Target, a helix-turn-helix protein from Bacillaceae: MKKNNHNIVDNIQSLLDSDITAYKIQQSTGINRSTIGRLKKGEIEIVKLSLENALKLNQFWEEMKMEIVNNEVIETFDVNTDNIVADGEHEYVLNKITFGDGTVKYEANLEVDGLGDVYEAKQFDTEEEARNYIKEEV

Starting nanobody, numbered sequentially along its chain: DVQLVESGGGVVQPGGSLRLSCVASGYLFRFDIMGWYRQAPGKEREKVAHITSGGKTLYADSAKGRFTISRDESKNTVYLQMNSLRPEDTAAYYCRAFDRRIGEYYWGQGTLVTVSS

Predicted structure:
Amino acid sequence: MKKNNHNIVDNIQSLLDSDITAYKIQQSTGINRSTIGRLKKGEIEIVKLSLENALKLNQFWEEMKMEIVNNEVIETFDVNTDNIVADGEHEYVLNKITFGDGTVKYEANLEVDGLGDVYEAKQFDTEEEARNYIKEEV
Amino acid sequence: DVQLVESGGGVVQPGGSLRLSCVASGYLFRFDIMGWYRQAPGKEREKVAHITSGGKTLYADSAKGRFTISRDESKNTVYLQMNSLRPEDTAAYYCRAFDRRIGEYYWGQGTLVTVSS
């Protein structure tokens, strides 16, 4: 269907509406910050961008949406699984991860030596899914 | 999108050495957790060596003392140095990587190591 064109324009609009500065966008994309400033002000239409620049802006926004802005440890679990191959103390750690667009994921981390040193990880959409995964591993 | 490409496999005599490489390609890809696995014919894939997110190296008992995993962040490459190779090391070797920002594991297509006299 026609989702890709709307997604690119919507993504660029979301980037322009964000608090990300024209300077930061220039650093990451190479697009002159005066052009970014005019885009933010509506003086240049998004649909009149070159394909190359539209793709650069879209890619930058997709990367920023994947930025982890918060990581909260919910719970730790003692490990009792045969699939561990490493020396040291191991535990599963359930994390709540928040991304730059507000999306939340729940990450089950198998950590070694208790310093946040992750050996295995898996992400889930819900806390329940992550807890069920950990229960099967411990 | 993201691809891991292994290289460096081949045929070697017992006692010999091989260095495997795994190069990541893809825009803005980064390794957070990296590892080497192997699968011999008719057997399950098994862990060989890992680098944790904090850079700690971990080895299966069968690899300890003989294999060394390392990485070069500037080249998006992870290595497996294999010394003192034995016929039992004959397998397809696979690189695996995890990117926490994407939340996915990626696998290479494998490189074949054959140790035969």

All structures and binding outcomes described here were computed, and none was measured.

## Step 1: L28I, R100T, R101S and I102F

Of the binder residues mutated, Arg100 had formed a salt bridge with target Glu107, lain against Ile68, and hydrogen-bonded to Asn71 and, through its backbone, Gln123. Binder Ile102 had touched target Met66, binder Arg101 had grazed target Met66 and Phe99, and binder Leu28 had no steady partner.

By the model, the variant was far less likely to bind than the starting design, which remained the reference. It could not be placed reliably on the target. Losing the Arg100 interactions was a plausible cause, although no mutation was isolated.

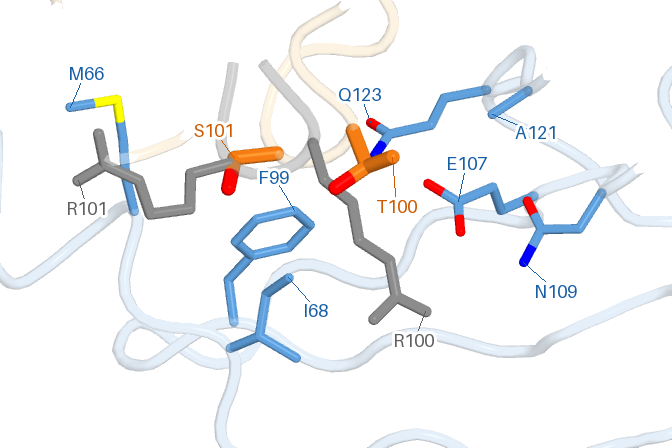
R100T and R101S laid onto the earlier pose near target Met66, Glu107 and Gln123, with old side chains gray, new ones orange and target residues blue. Only one of the repeated predictions is pictured each time, with dashes for its possible hydrogen bonds; the discussion ignores those that don't recur across predictions.

## Step 2: L28M, F98L and I102L

Binder Phe98 had rested on target Ala121 and binder Ile102 on target Met66, while binder Leu28 made no lasting contact.

The model rated binding far less likely, and the reference stood. No dependable complex emerged. Leucine may have covered Ala121 less well than an aromatic ring, but the other mutations could have contributed.

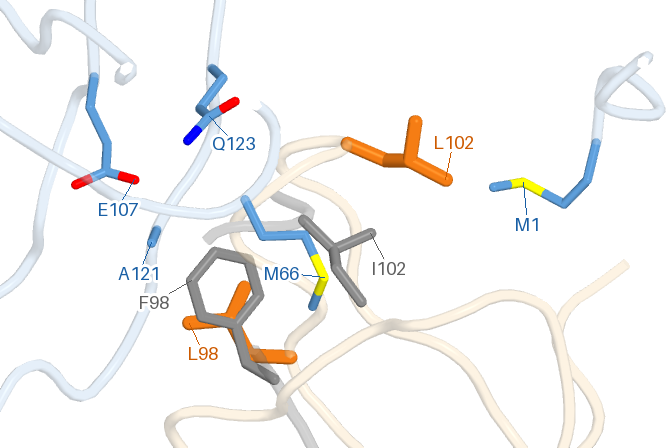
F98L and I102L near target Met66, Glu107 and Ala121.

## Step 3: Y105I

Binder Tyr105, in CDR3, had hydrogen-bonded to target Glu120 and the backbone of Ala121.

This mutation alone made predicted binding far less likely and was dropped. The binder's position became uncertain. Isoleucine has neither a ring nor a hydroxyl, so it probably could not reach or hydrogen-bond to this target strand as tyrosine had.

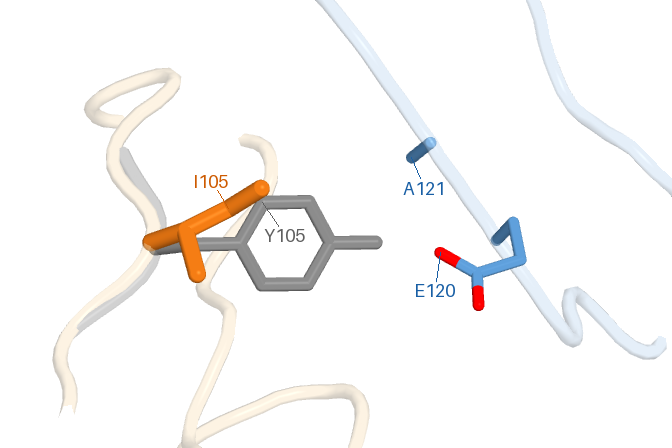
Y105I laid onto the earlier pose, beside target Glu120 and Ala121.

## Step 4: T52E

In CDR2, binder Thr52 had hydrogen-bonded to target Asp117 and sat against Asp117, Val118 and Tyr119.

The variant was far less likely to bind, by the model, and was not kept. Its contacts could not be assigned with confidence. A longer, negatively charged side chain probably crowded the site and repelled Asp117.

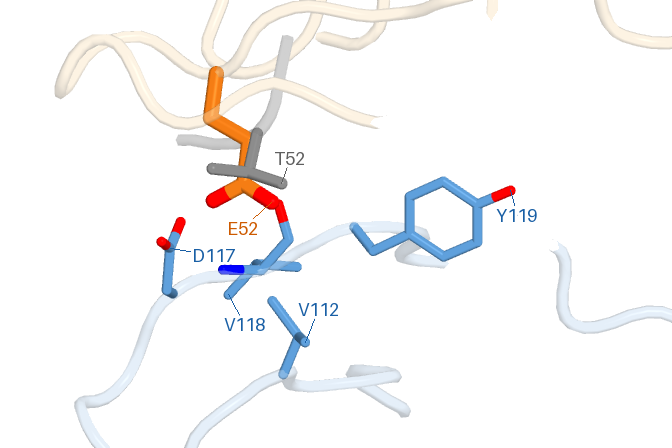
T52E laid onto the earlier pose, near target Asp117, Val118 and Tyr119.

## Step 5: I33V, T52S and Y105F

Binder Ile33 had lain along target Val118, Tyr119 and Glu120. Binder Thr52 had hydrogen-bonded to target Asp117, and binder Tyr105 to target Glu120 and Ala121.

The model judged this combination less likely to bind, leaving the reference unchanged. No reliable arrangement was found. Each mutation trimmed one small group, and losing the tyrosine hydroxyl may have mattered, though its share was not isolated.

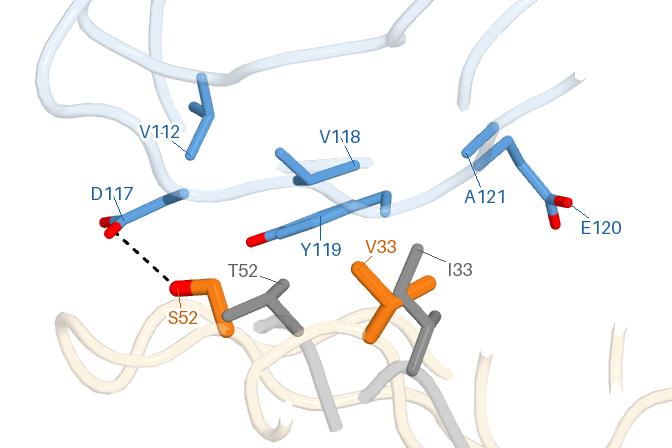
T52S and I33V near target Asp117, Val118, Tyr119 and Glu120.

## Step 6: L28M, I33D, S53G and F98W

Binder Ile33 had contacted target Val118 through Glu120, binder Ser53 had hydrogen-bonded to the target Val118 backbone, and binder Phe98 had touched target Ala121. Binder Leu28 had no steady partner.

This variant was more likely to bind, by the model, and became the reference with all four mutations. Trp98 spread across target Glu107, Ala121, Lys122 and Gln123. Asp33 touched only Val118, and Met28 and Gly53 made no stable contact. Binder Lys47 and His50 gained hydrogen bonds to the target backbone at Tyr119 and Val118, respectively. The larger tryptophan ring plausibly suited these strands, but the gain belonged to the combination.

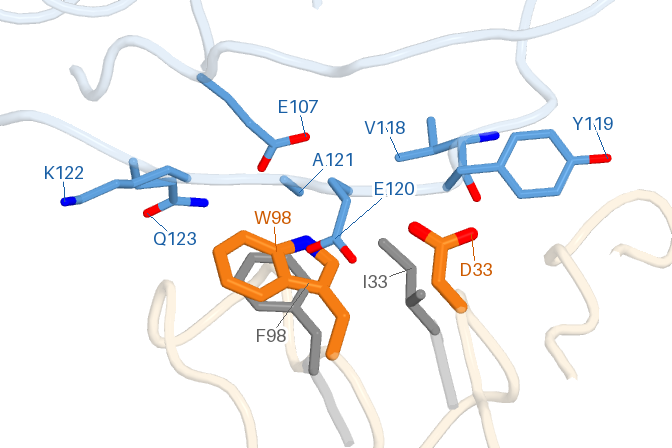
F98W and I33D near target Glu107, Val118, Ala121, Lys122 and Gln123.

## Step 7: D33I, H50V, W98M and R100K

Binder Asp33 and His50 had both contacted target Val118, with His50 also against target Tyr119. Binder Trp98 had covered target Glu107 and Ala121 through Gln123, and binder Arg100 had paired with Glu107.

Predicted binding became far less likely, so the reference was retained. The complex was too uncertain to interpret. Removing two rings and the arginine's branched, charged tip probably disturbed both patches at once.

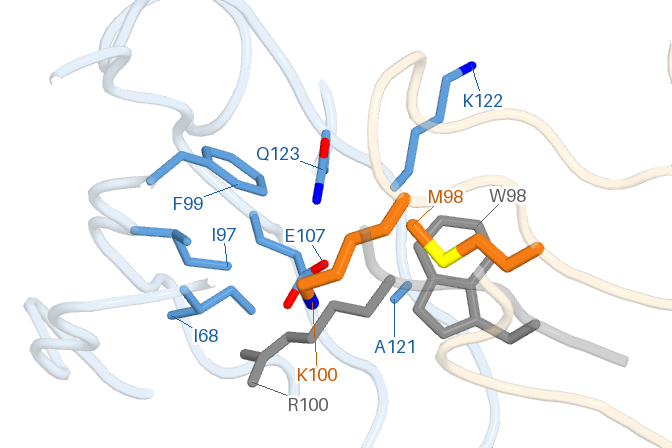
R100K and W98M near target Ile68, Glu107, Ala121 and Gln123.

## Step 8: H50M, K56Q, L58V and R101I

Binder His50 and Leu58 had both leaned on target Tyr119, with His50 also bonded to the target Val118 backbone. Binder Lys56 had touched target Asp117, and binder Arg101 target Met66.

The model found the variant far less likely to bind, and it was discarded. No trustworthy placement resulted. Poorer packing around Tyr119 and the loss of two positive charges facing an acidic target were both possible causes.

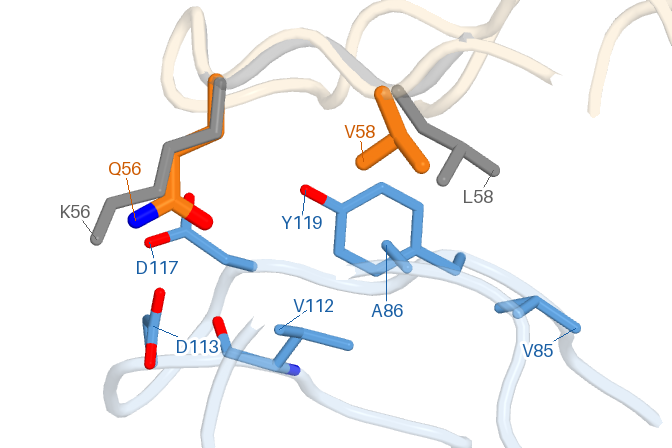
K56Q and L58V laid onto the earlier pose, near target Ala86, Asp117 and Tyr119.

## Step 9: R30V

Binder Arg30, in CDR1, had made no sustained contact with the target.

By the model, binding was about as likely as before, and the reference stayed. Valine also found no partner, which suggested that the position contributed little in this design.

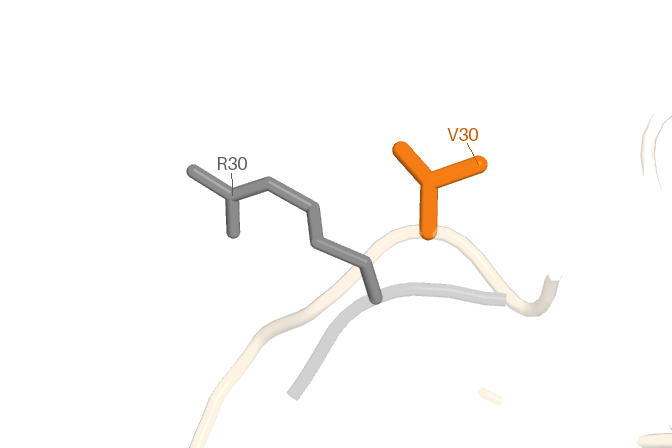
R30V with the old binder laid onto the new pose and no target residue close enough to draw.

## Step 10: G54T

Binder Gly54, in CDR2, had only brushed target Asp117.

The modelled likelihood of binding was essentially unchanged, and glycine was kept. Thr54 hydrogen-bonded to Asp117 and rested against it, while binder Lys56 lost its contact there. One interaction may simply have replaced another.

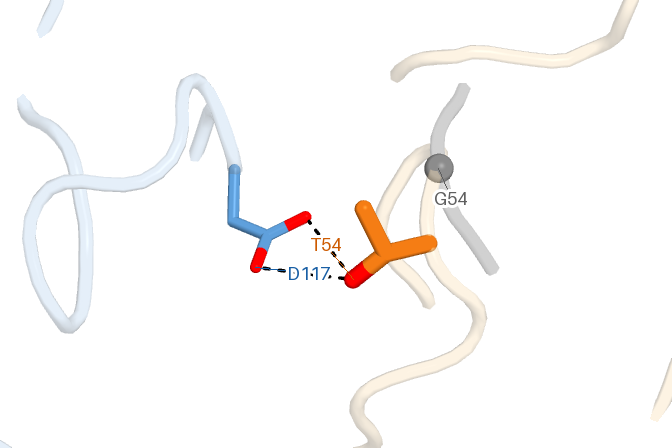
G54T beside target Asp117.

## Step 11: R30V, T52S and D99N

Binder Thr52 had touched and hydrogen-bonded to target Asp117, whereas binder Arg30 and Asp99 had no steady partners.

Together the mutations made binding more likely, by the model, and all three entered the reference. Ser52 preserved the Asp117 contacts, and Val30 and Asn99 remained unengaged. Elsewhere, binder Tyr27, His50 and Gly54 gained contacts with target Met66, Leu115 and Asp117, respectively, while binder Tyr37 and Lys47 lost polar links to target Glu120. A small repositioning may have helped, but the mutated residues' own contacts did not explain the gain.

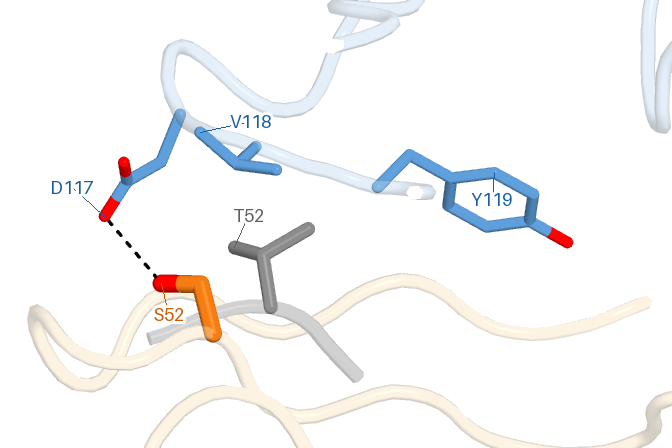
T52S near target Asp117, Val118 and Tyr119.

## Step 12: G54A, R101K, G103T and Y105T

Binder Arg101 had formed a salt bridge with target Asp101, bonded to the Lys65 backbone and touched Met66, Phe99 and Thr103. Binder Tyr105 had engaged target Glu120 and Ala121. The backbone of binder Gly54 had bonded to target Asp117, and binder Gly103 had skimmed target Gln123.

The variant was far less likely to bind, by the model, and was set aside. It had no well-defined position. Shorter side chains at binder positions 101 and 105 may have lost reach, and replacing the glycines may have strained the loops.

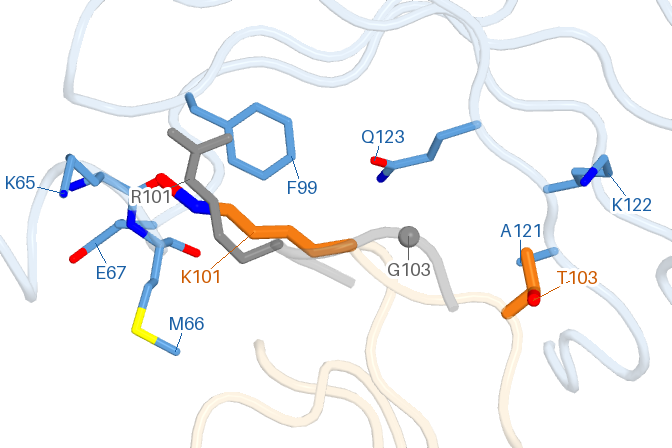
R101K and G103T near target Lys65, Met66, Phe99 and Gln123.

## Step 13: F29L

Binder Phe29, in CDR1, had no persistent target contact.

The model rated the leucine variant more likely to bind, and it became the reference. Leu29 only grazed target Met66, but binder Tyr27 exchanged Met66 for contacts with target Glu62 and Lys65, and binder Met28 also reached Lys65. Binder Arg100 lost some packing. The smaller side chain probably acted indirectly, letting CDR1 settle against the target helix.

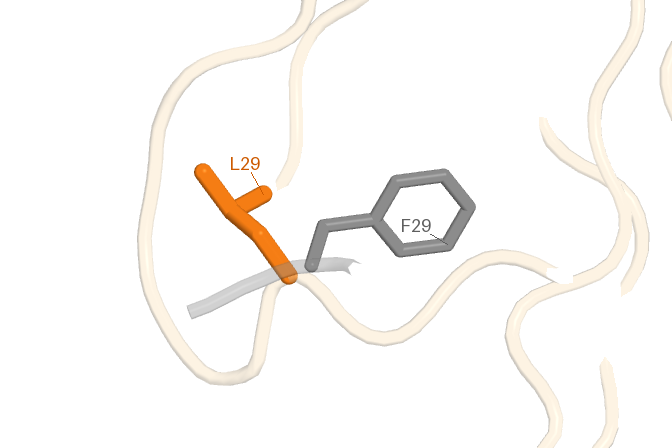
F29L, with no target residue close enough to draw.

## Step 14: L29M, G53M, R100Y and Y105M

Binder Leu29 and Gly53 had lightly touched target Met66 and Asp117, respectively. The backbone of binder Arg100 had bonded to target Gln123, and binder Tyr105 had lain on target Glu120 and Ala121.

Binding was far less likely in the model's estimate, and the reference held. No credible complex was obtained. The loss agreed with earlier replacements of Arg100 and Tyr105, though added bulk at binder position 53 could also have interfered.

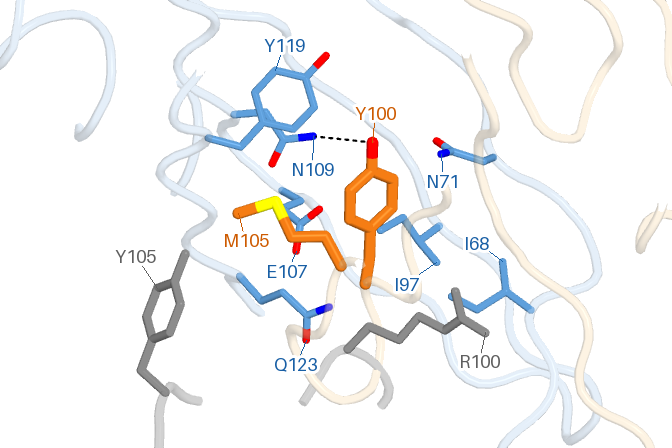
R100Y and Y105M near target Ile68, Glu107, Tyr119 and Gln123.

## Step 15: R100L

In the reference, binder Arg100 had made steady contact only through its backbone, with target Gln123.

The model judged the variant far less likely to bind, so arginine stayed. Leu100 kept that hydrogen bond, so the direct contact did not explain the loss. Binder Tyr27, His50 and Gly54 lost contacts with target Lys65, Leu115 and Asp117, respectively. Arginine's charge near target Glu107, its partner in earlier designs, may have helped orient the whole binder.

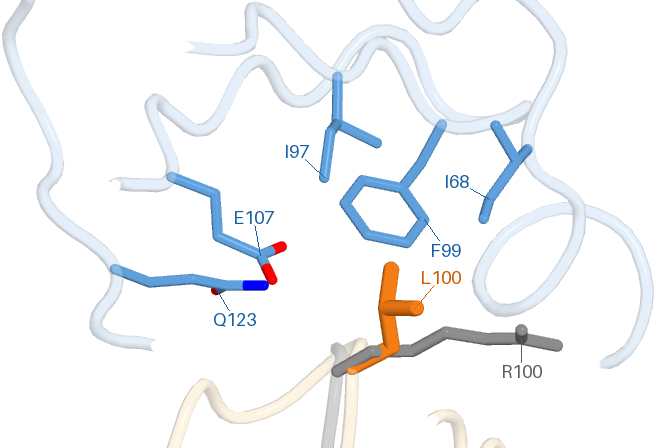
R100L near target Ile68, Ile97, Glu107 and Gln123.

## Step 16: Y27E

Binder Tyr27 had rested on target Glu62 and hydrogen-bonded to both Glu62 and Lys65.

The mutation left the binder less likely to bind, by the model, and was not adopted. Glu27 found no steady partner, and binder Met28 lost target Lys65, although binder Arg100 regained its salt bridge with target Glu107. Loss of the ring and repulsion from Glu62 probably loosened CDR1 from the helix.

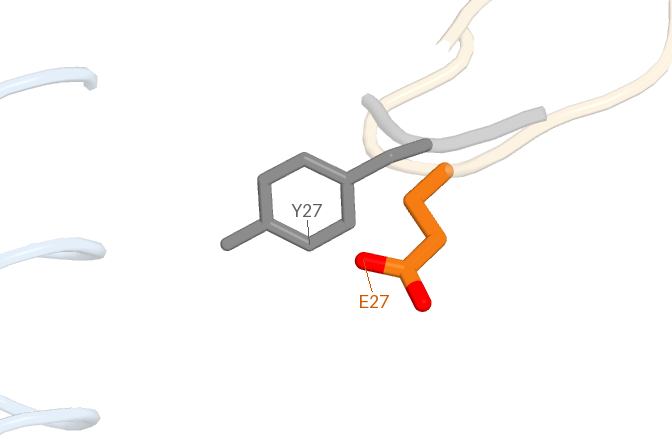
Y27E with the old binder laid onto the new pose and no target residue close enough to draw.

## The resulting design and what the predictions favored

The best design was the reference from step 13: DVQLVESGGGVVQPGGSLRLSCVASGYMLVFDDMGWYRQAPGKEREKVAHISGGGKTLYADSAKGRFTISRDESKNTVYLQMNSLRPEDTAAYYCRAWNRRIGEYYWGQGTLVTVSS

It carried L28M, F29L, R30V, I33D, T52S, S53G, F98W and D99N. By the model, it was far more likely to bind than the starting design, although its interface was predicted with only moderate confidence.

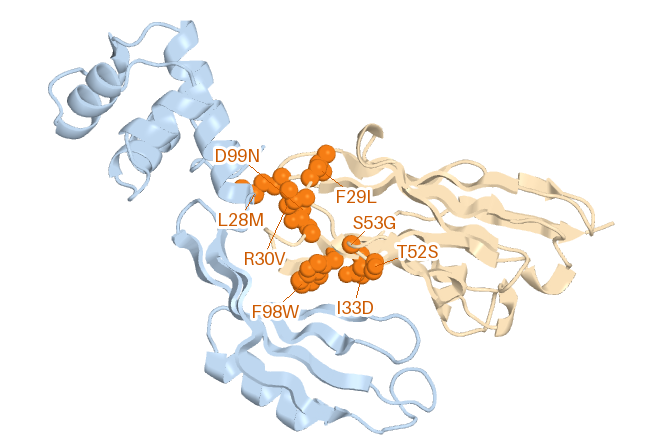
The final complex, with the target pale blue, the binder pale orange and side chains that differ from the start as orange spheres.

The predictions favored large aromatic side chains at binder positions 98 and 105, with tryptophan and tyrosine covering the target strand from Glu120 to Gln123. They also favored arginine at binder position 100. Binder Arg96 and Arg101 paired with target Glu120 and Asp101, although neither was mutated alone.

In CDR2, the favored designs placed a small hydroxyl side chain at position 52 beside target Asp117, and kept binder His50 and Leu58 against target Tyr119. In CDR1, tyrosine at position 27 suited the target helix at Glu62 and Lys65, apparently helped by leucine at binder position 29.

The clearest changes to avoid, by the model, were glutamate at binder positions 27 or 52, where it would face acidic target residues, and aliphatic replacements for binder Arg100 or Tyr105.